Side-chain swaps in an antibody Fv designed against a DUF551 protein

The target is a DUF551 domain-containing protein from Morganellaceae, possibly one domain of it: MQGTNWVKVSEGLPKDYMVVLTKNNGAIVRAIFIHDEEKNPTFIHFSRNGKRRILGDVTEWYSPINARG

The starting binder is an antibody Fv of 232 residues: VH: EVQLVQSGAEVKKPGSSVKVSCKASGGTGRVYVVSWVRQAPGQGLEWMGGIIPVVDNTNYAQKFQGRVTITADESTSTAYMELSSLRSEDTAVYYCARLELGPNTFSLSWGQGTLVTVSS VL: NFMLTQPHSVSESPGKTVTISCTRSSGSIRSNYVYWYQQRPGSAPTTVIYRYTNRYSGVPDRFSGSIDSSSNSASLTISGLKTEDEADYYCQSAGVLSENSVFGGGTKLTVL

Structure prediction before any mutation:
Amino acid sequence: MQGTNWVKVSEGLPKDYMVVLTKNNGAIVRAIFIHDEEKNPTFIHFSRNGKRRILGDVTEWYSPINARG
Amino acid sequence: EVQLVQSGAEVKKPGSSVKVSCKASGGTGRVYVVSWVRQAPGQGLEWMGGIIPVVDNTNYAQKFQGRVTITADESTSTAYMELSSLRSEDTAVYYCARLELGPNTFSLSWGQGTLVTVSS
Amino acid sequence: NFMLTQPHSVSESPGKTVTISCTRSSGSIRSNYVYWYQQRPGSAPTTVIYRYTNRYSGVPDRFSGSIDSSSNSASLTISGLKTEDEADYYCQSAGVLSENSVFGGGTKLTVL
């Protein structure tokens, strides 16, 4: 691990449309970050079969160095 | 700006399949959606489905579920739409549209369209 | 499952203002983004308005988009009409990642 670059959601959010890793209920889950139609920060996970799920309990996120804008 | 060039017009017989390509060039990013939209002669636009390659996600309109397959080859910046079991009602112009979802600039581009004619 | 209803045609004189409505049949108009496209005869669609109200790059400021929750509709307004604005106009509802897309039936704008 290059460092301790997990960011607490309370301290910062990714830019819209970044693909990030998230800590969600003790699991590491990949998601796309956006602000939804009502400007709410939202982490969206997509399963293999095309189902999308809004992650409700994201505490921290991580972006690879090249994905930070 | 992202530019989209589609494959050429096709004439098909009923029961066959067609595969239309959509090649992107210009300022393409990592996160994007390619949608496929068709337009029968004299009719409006009809959404068929789309793909988000970075998360390997496809969605299809219920009307086309089971007959349409949308894929992408990121190494060539090309998306594909394949429609099987063609009928005369599938005669239409098929468009791709690409939405760039990067953190910088919003971009939503349309391809020039591909006429697919299904006739005996 | 919902539909977007547009008037079939509208017409107005050069220099005047026209408004094209896009009414959602069920669920809130705010549940999904609304986009507007222009299509001239024989040409591919081009993007005019994205995400309710934002003008696409290169689109003149006489084009504007709006939303009205009380009528559950979106609108495209074109002021200072020019003959070059004569085209078909489509609204589209789509999620933040273009999922679950629905197009309106289209509106033919005639500039007399």

The site lies mostly on target strands. It offers aromatic and aliphatic residues (Y17, V19, I32, I34, I44, F46) alongside R30, H35, D36, K39, S47, G50, K51 and R52, while loops add K15, D16, E37, R48 and I65.

Binder residues are marked HC (heavy chain) or LC (light chain), and unmarked residues belong to the target. Numbering is sequential along each chain and follows no antibody scheme. Each variant is made from the best design so far, called the template, and compared with it. Nothing here is measured: structures and effects on binding all come from computation.

1. Problem: What does HC R30I + LC V34I do to the starting design?

Solution: The pair is predicted to be beneficial and becomes the template. The starting Fv cannot be placed reliably on the target, whereas this variant can. In CDR-H1, isoleucine replaces a long, charged arginine and rests against I65, a natural match of two aliphatic side chains. LC I34, in CDR-L1, has no consistent contact with the target. The new hydrophobic contact may help, but the swaps arrive together and neither can take the credit alone.

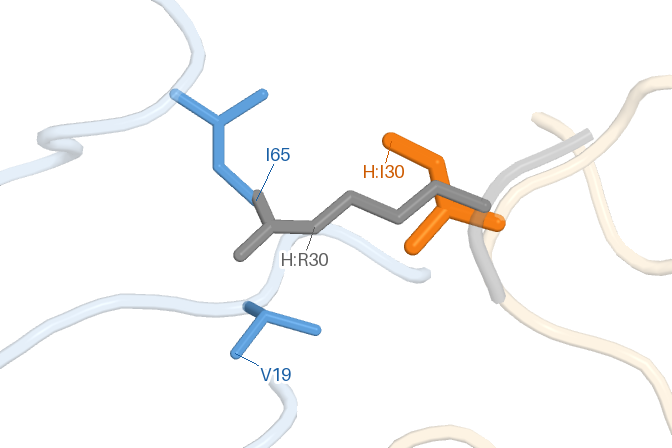
HC R30I with target V19 and I65, showing the old side chain in gray, the new one in orange and target residues in blue. Dashes in these pictures mark polar contacts in a single prediction; the discussion ignores those that don't recur across predictions.

2. Problem: How does LC Y33E + LC E99Y fare?

Solution: The calculation disfavors it, and the template stays. In the template, LC Y33 of CDR-L1 lies against E37, and LC E99 of CDR-L3 forms a salt bridge with R52. The variant has no dependable binding mode. It puts an acid where it would face another acid and removes the charge that pairs with R52, so either swap could be responsible.

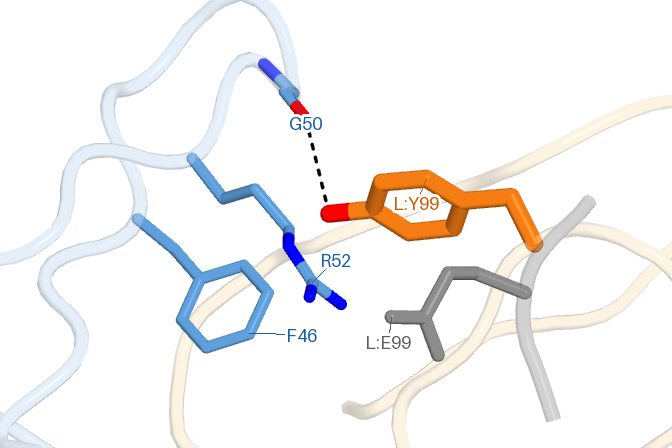
LC E99Y with target F46, G50 and R52.

3. Problem: What follows from LC R30Q?

Solution: This swap is predicted to be deleterious and is dropped. LC R30, in CDR-L1, only grazes E37, yet with glutamine the placement of the Fv becomes uncertain. Losing a positive charge near an acidic residue may matter, though so faint a contact explains little.

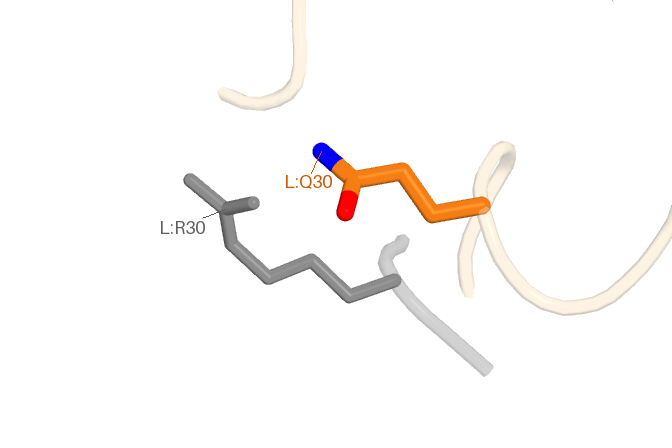
LC R30Q, with no target residue near enough to draw.

4. Problem: How does HC P103A + LC S31K compare with the template?

Solution: The prediction is neutral, so the template is unchanged. HC P103, in CDR-H3, brushes D16 and Y17, while alanine keeps no regular contact. In CDR-L1, LC position 31 just reaches E37 as either serine or lysine. Such marginal contacts fit the lack of change, although opposing effects could also cancel.

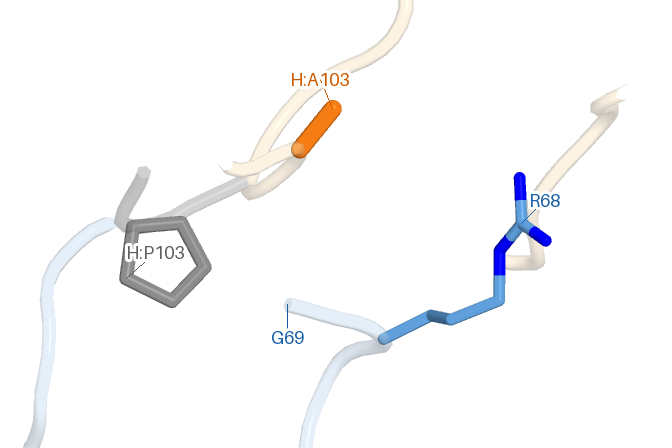
HC P103A with target R68 and G69, the old binder superimposed on the new pose.

5. Problem: What is the effect of LC R51G?

Solution: It is strongly disfavored by the calculation and is discarded. LC R51, in CDR-L2, makes a hydrogen bond to Y17. Glycine has no side chain to offer and makes the backbone more flexible, and the variant finds no reliable pose. The arginine probably helps anchor the Fv at Y17, and it may also support its own loop.

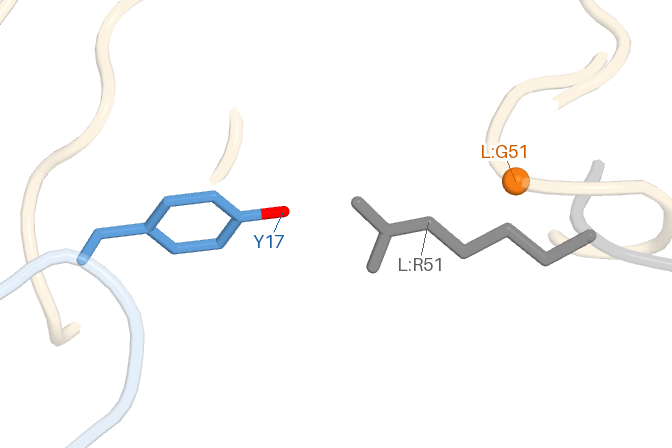
LC R51G with target Y17.

6. Problem: What happens with LC L97F?

Solution: The calculation favors this swap, and it is carried forward. Leucine at this CDR-L3 position sits against Y17 and F46, whereas phenylalanine meets I32, I34 and F46. Elsewhere, HC V31 gains contact with I32 and HC N57 with G50, while LC V96 loses its packing against E37. The broad aromatic ring seems better suited to covering the hydrophobic face of these strands.

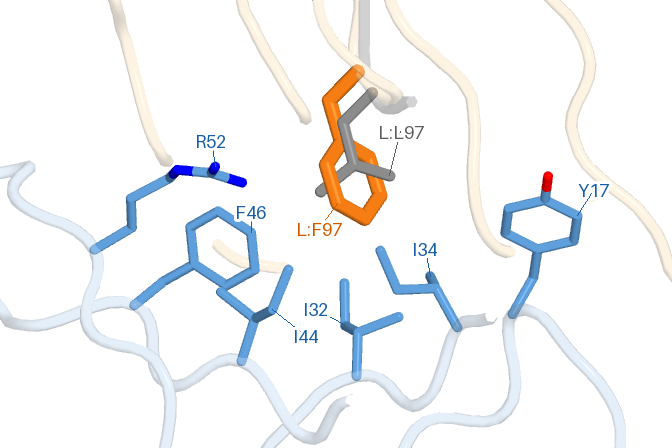
LC L97F with target Y17, I32, I34, I44, F46 and R52.

7. Problem: Where does LC S31K + LC S98F lead?

Solution: Predicted to be beneficial, this variant is the new template. LC K31 skims E37 just as serine does, and LC position 98, in CDR-L3, has no lasting target contact before or after. HC N57 even loses a hydrogen bond to the G50 backbone, so the contacts do not explain the gain. LC S31K also appears in neutral variant 4, but with another partner and template, which leaves its share unresolved.

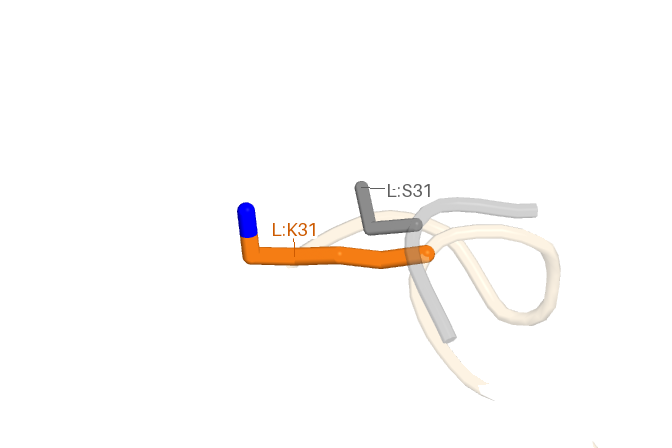
LC S31K, with no target residue within drawing range.

8. Problem: What does the calculation make of LC N32F + LC V96A?

Solution: The pair is disfavored and is not kept. LC V96, in CDR-L3, presses against I34, while the smaller alanine makes only glancing contact with Y17, I34 and E37. LC position 32, in CDR-L1, remains at the fringe of E37, and LC F97 gains contact with Y17. Looser packing at I34 is a plausible cost, but a large nonpolar ring near an acid could also contribute.

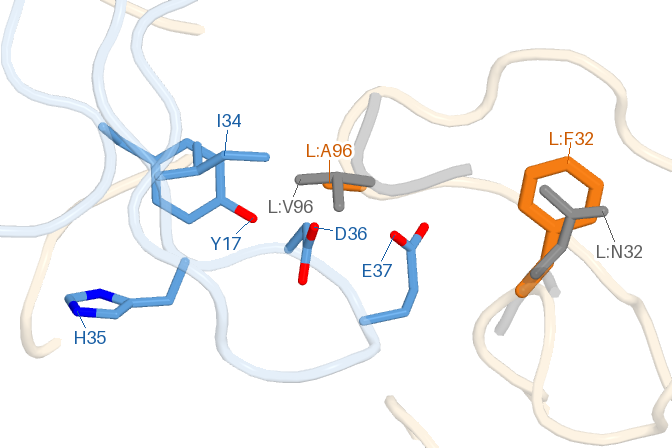
LC V96A + LC N32F with target Y17, I34, H35, D36 and E37.

9. Problem: How does the design respond to HC L99A?

Solution: The swap is favored by the calculation and joins the template. Neither leucine nor alanine at this CDR-H3 position holds a contact with the target. The difference appears at LC V96, which gains a backbone hydrogen bond to Y17 and packing against D36 and E37. The effect therefore looks indirect: less bulk in CDR-H3 may let CDR-L3 settle onto the site.

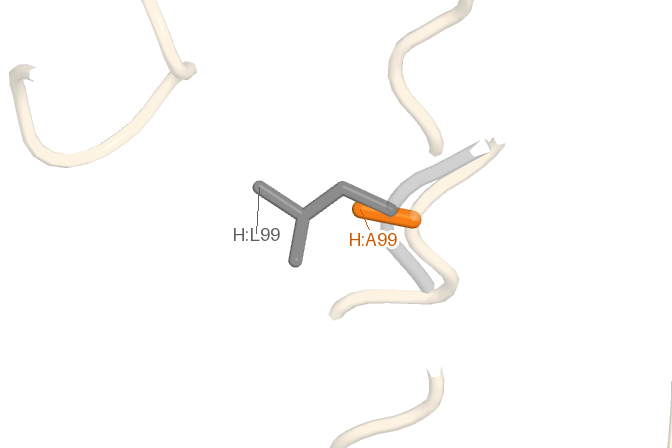
HC L99A, with no target residue close enough to show.

10. Problem: What comes of LC N32D?

Solution: A deleterious effect is predicted, and the template keeps its asparagine. That CDR-L1 residue touches E37 only lightly, but aspartate, of nearly the same shape, brings a negative charge close to it. LC V96 also loses its contact with D36 and trades its backbone hydrogen bond to Y17 for packing. Repulsion is a likely cost here. Together with variant 8, the result suggests that a small, neutral polar side chain suits this position.

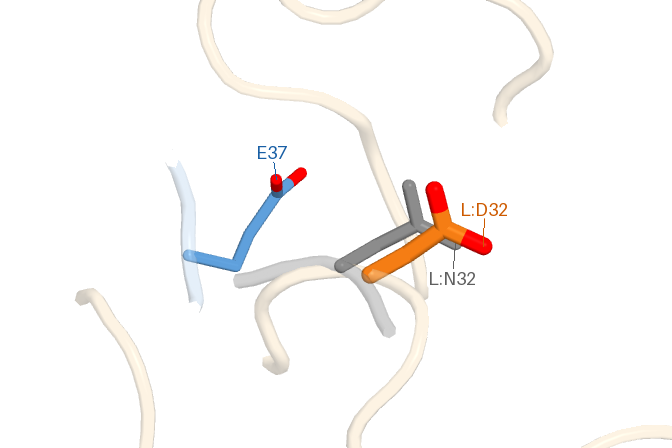
LC N32D with target E37.

11. Problem: How does HC I52Y + LC Y33F turn out?

Solution: The calculation disfavors it heavily, and it is set aside. HC I52, in CDR-H2, contacts F46, and tyrosine reaches both I32 and F46. LC F33 still lies against E37 without the hydroxyl, and LC F97 picks up I44. However, HC V31 loses I32, and HC N57 loses both its packing with G50 and its hydrogen bond to the K51 backbone. The bulkier tyrosine may displace its neighbors, though the two swaps cannot be separated.

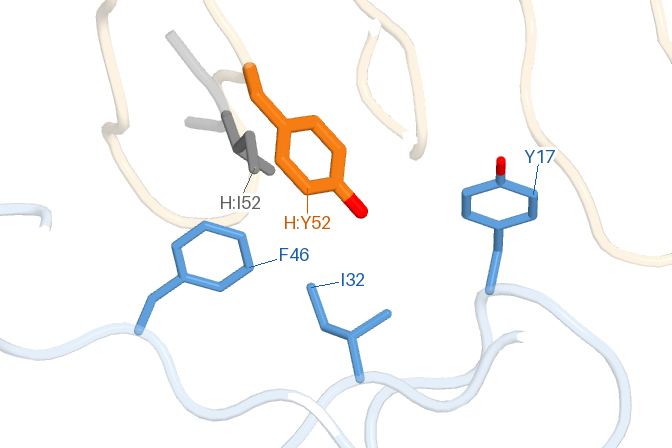
HC I52Y with target Y17, I32 and F46.

12. Problem: What is predicted for HC V55L + LC A94G?

Solution: This variant is predicted to be strongly deleterious, so the template stands. HC V55, in CDR-H2, nestles against I32 and F46, while LC A94, in CDR-L3, scarcely reaches E37. After the swaps there is no trustworthy pose to inspect. Leucine may be too long for the space, glycine may loosen CDR-L3, or both.

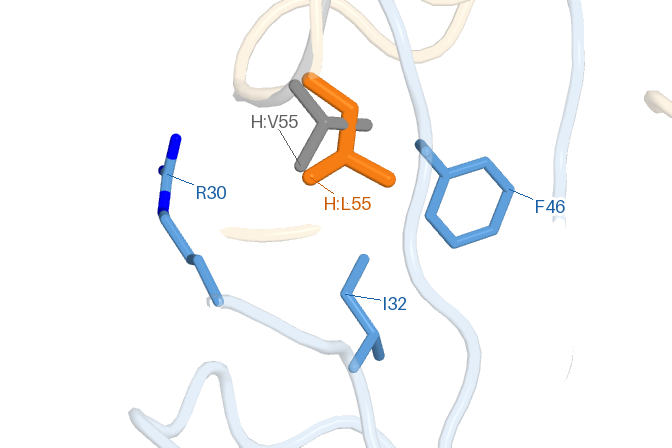
HC V55L with target R30, I32 and F46, the variant superimposed on the template's pose.

13. Problem: What about HC V55E + LC G95P?

Solution: It is disfavored by a wide computed margin and is left behind. HC E55 keeps contact with I32 and F46 and adds a salt bridge to target R30, while HC T58 gains a hydrogen bond to N49. LC P95, like the glycine it replaces in CDR-L3, only brushes E37. Yet HC N57 loses its contacts with G50 and the K51 backbone, and LC V96 exchanges its backbone hydrogen bond to Y17 for packing. As in variant 12, a longer side chain may shift CDR-H2, but proline could equally distort CDR-L3.

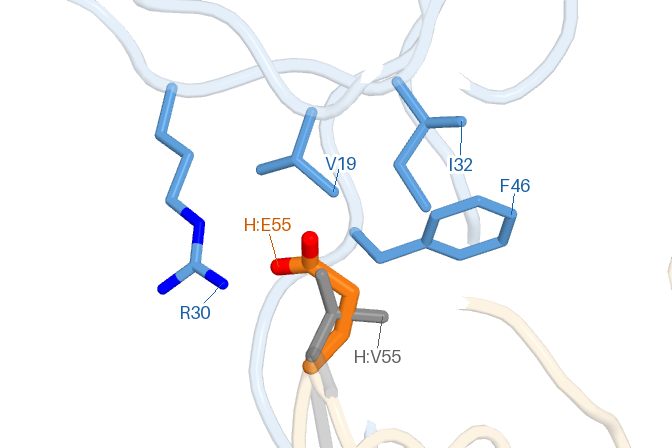
HC V55E with target V19, R30, I32 and F46.

14. Problem: What results from HC G102F?

Solution: The calculation is about indifferent to it, and the template is retained. Glycine at this CDR-H3 position lightly touches D16 and Y17, and the much larger phenylalanine merely skims Y17. LC V96 replaces its backbone hydrogen bond to Y17 with packing, and LC F97 loses contact with that tyrosine. The added ring apparently rearranges contacts without finding a pocket.

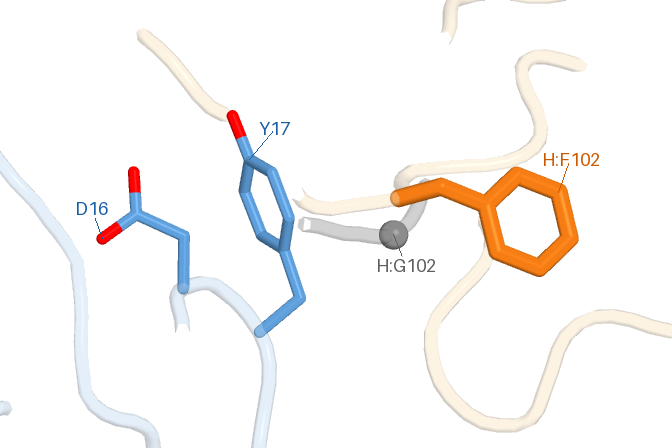
HC G102F with target D16 and Y17.

15. Problem: How does HC V31L fare?

Solution: The swap is predicted to be highly deleterious and is not adopted. Valine and leucine at this CDR-H1 position both contact Y17 and I32. On the other chain, however, LC V96 loses its backbone hydrogen bond to Y17 and its packing with D36 and E37, the very contacts gained in variant 9. The longer side chain may nudge Y17 or tilt the Fv enough to unseat CDR-L3.

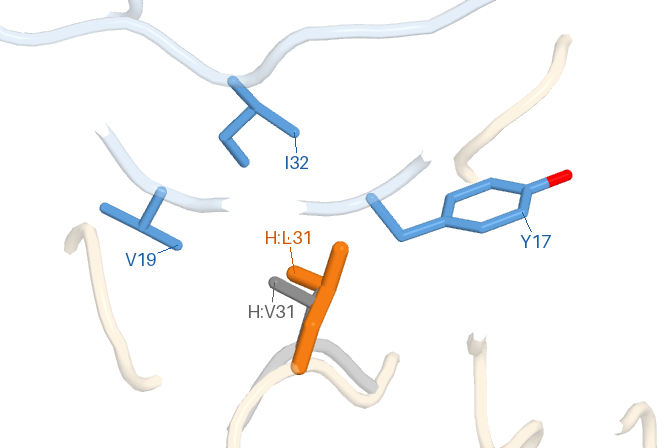
HC V31L with target Y17, V19 and I32.

The best design overall is variant 9, which carries HC R30I + HC L99A + LC S31K + LC V34I + LC L97F + LC S98F. The calculation strongly favors it over the start, and its interface is predicted with confidence.

Its sequence is: VH: EVQLVQSGAEVKKPGSSVKVSCKASGGTGIVYVVSWVRQAPGQGLEWMGGIIPVVDNTNYAQKFQGRVTITADESTSTAYMELSSLRSEDTAVYYCARAELGPNTFSLSWGQGTLVTVSS VL: NFMLTQPHSVSESPGKTVTISCTRSSGSIRKNYIYWYQQRPGSAPTTVIYRYTNRYSGVPDRFSGSIDSSSNSASLTISGLKTEDEADYYCQSAGVFFENSVFGGGTKLTVL

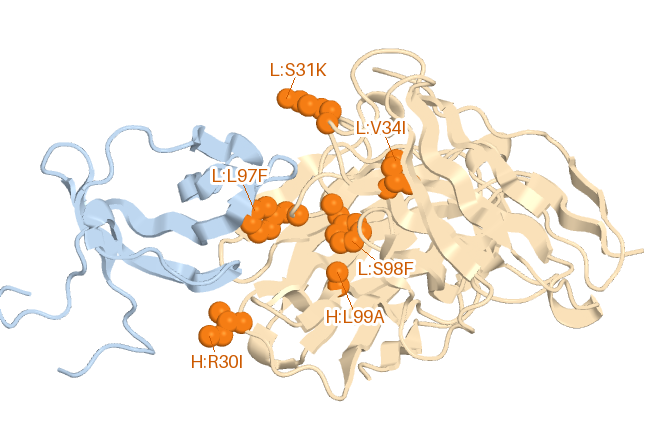
The whole final complex, with the target in pale blue, the binder in pale orange and side chains that differ from the start as orange spheres.

What does this target want from a binder? The predictions favor closely fitted hydrophobic cover over Y17, I32, I34 and F46. In the final model, HC V31, HC I52 and HC V55 supply compact, β-branched side chains, HC L101 meets Y17, and an aromatic ring at LC F97 spans Y17, I32 and F46. LC V96 lies against I34, D36 and E37 and makes a backbone hydrogen bond to Y17, an arrangement apparently helped by a small residue at HC position 99.

Around that patch, the modelled interface uses complementary polar partners. HC D56 and LC E99 form salt bridges with R48 and R52 respectively, HC N57 hydrogen-bonds to the backbone of S47 and K51, and LC R51 hydrogen-bonds to Y17. LC Y33 covers E37, and HC P103 rests on K15.

The predictions argue against placing an acid near E37, removing LC R30 or LC R51, and lengthening HC V31. Paired swaps suggest similar caution about enlarging HC I52 or HC V55, shrinking LC V96, and introducing glycine or proline into CDR-L3. Above all, they favor side chains that fit while leaving the neighboring loops seated, since a new contact can come at the cost of several existing ones.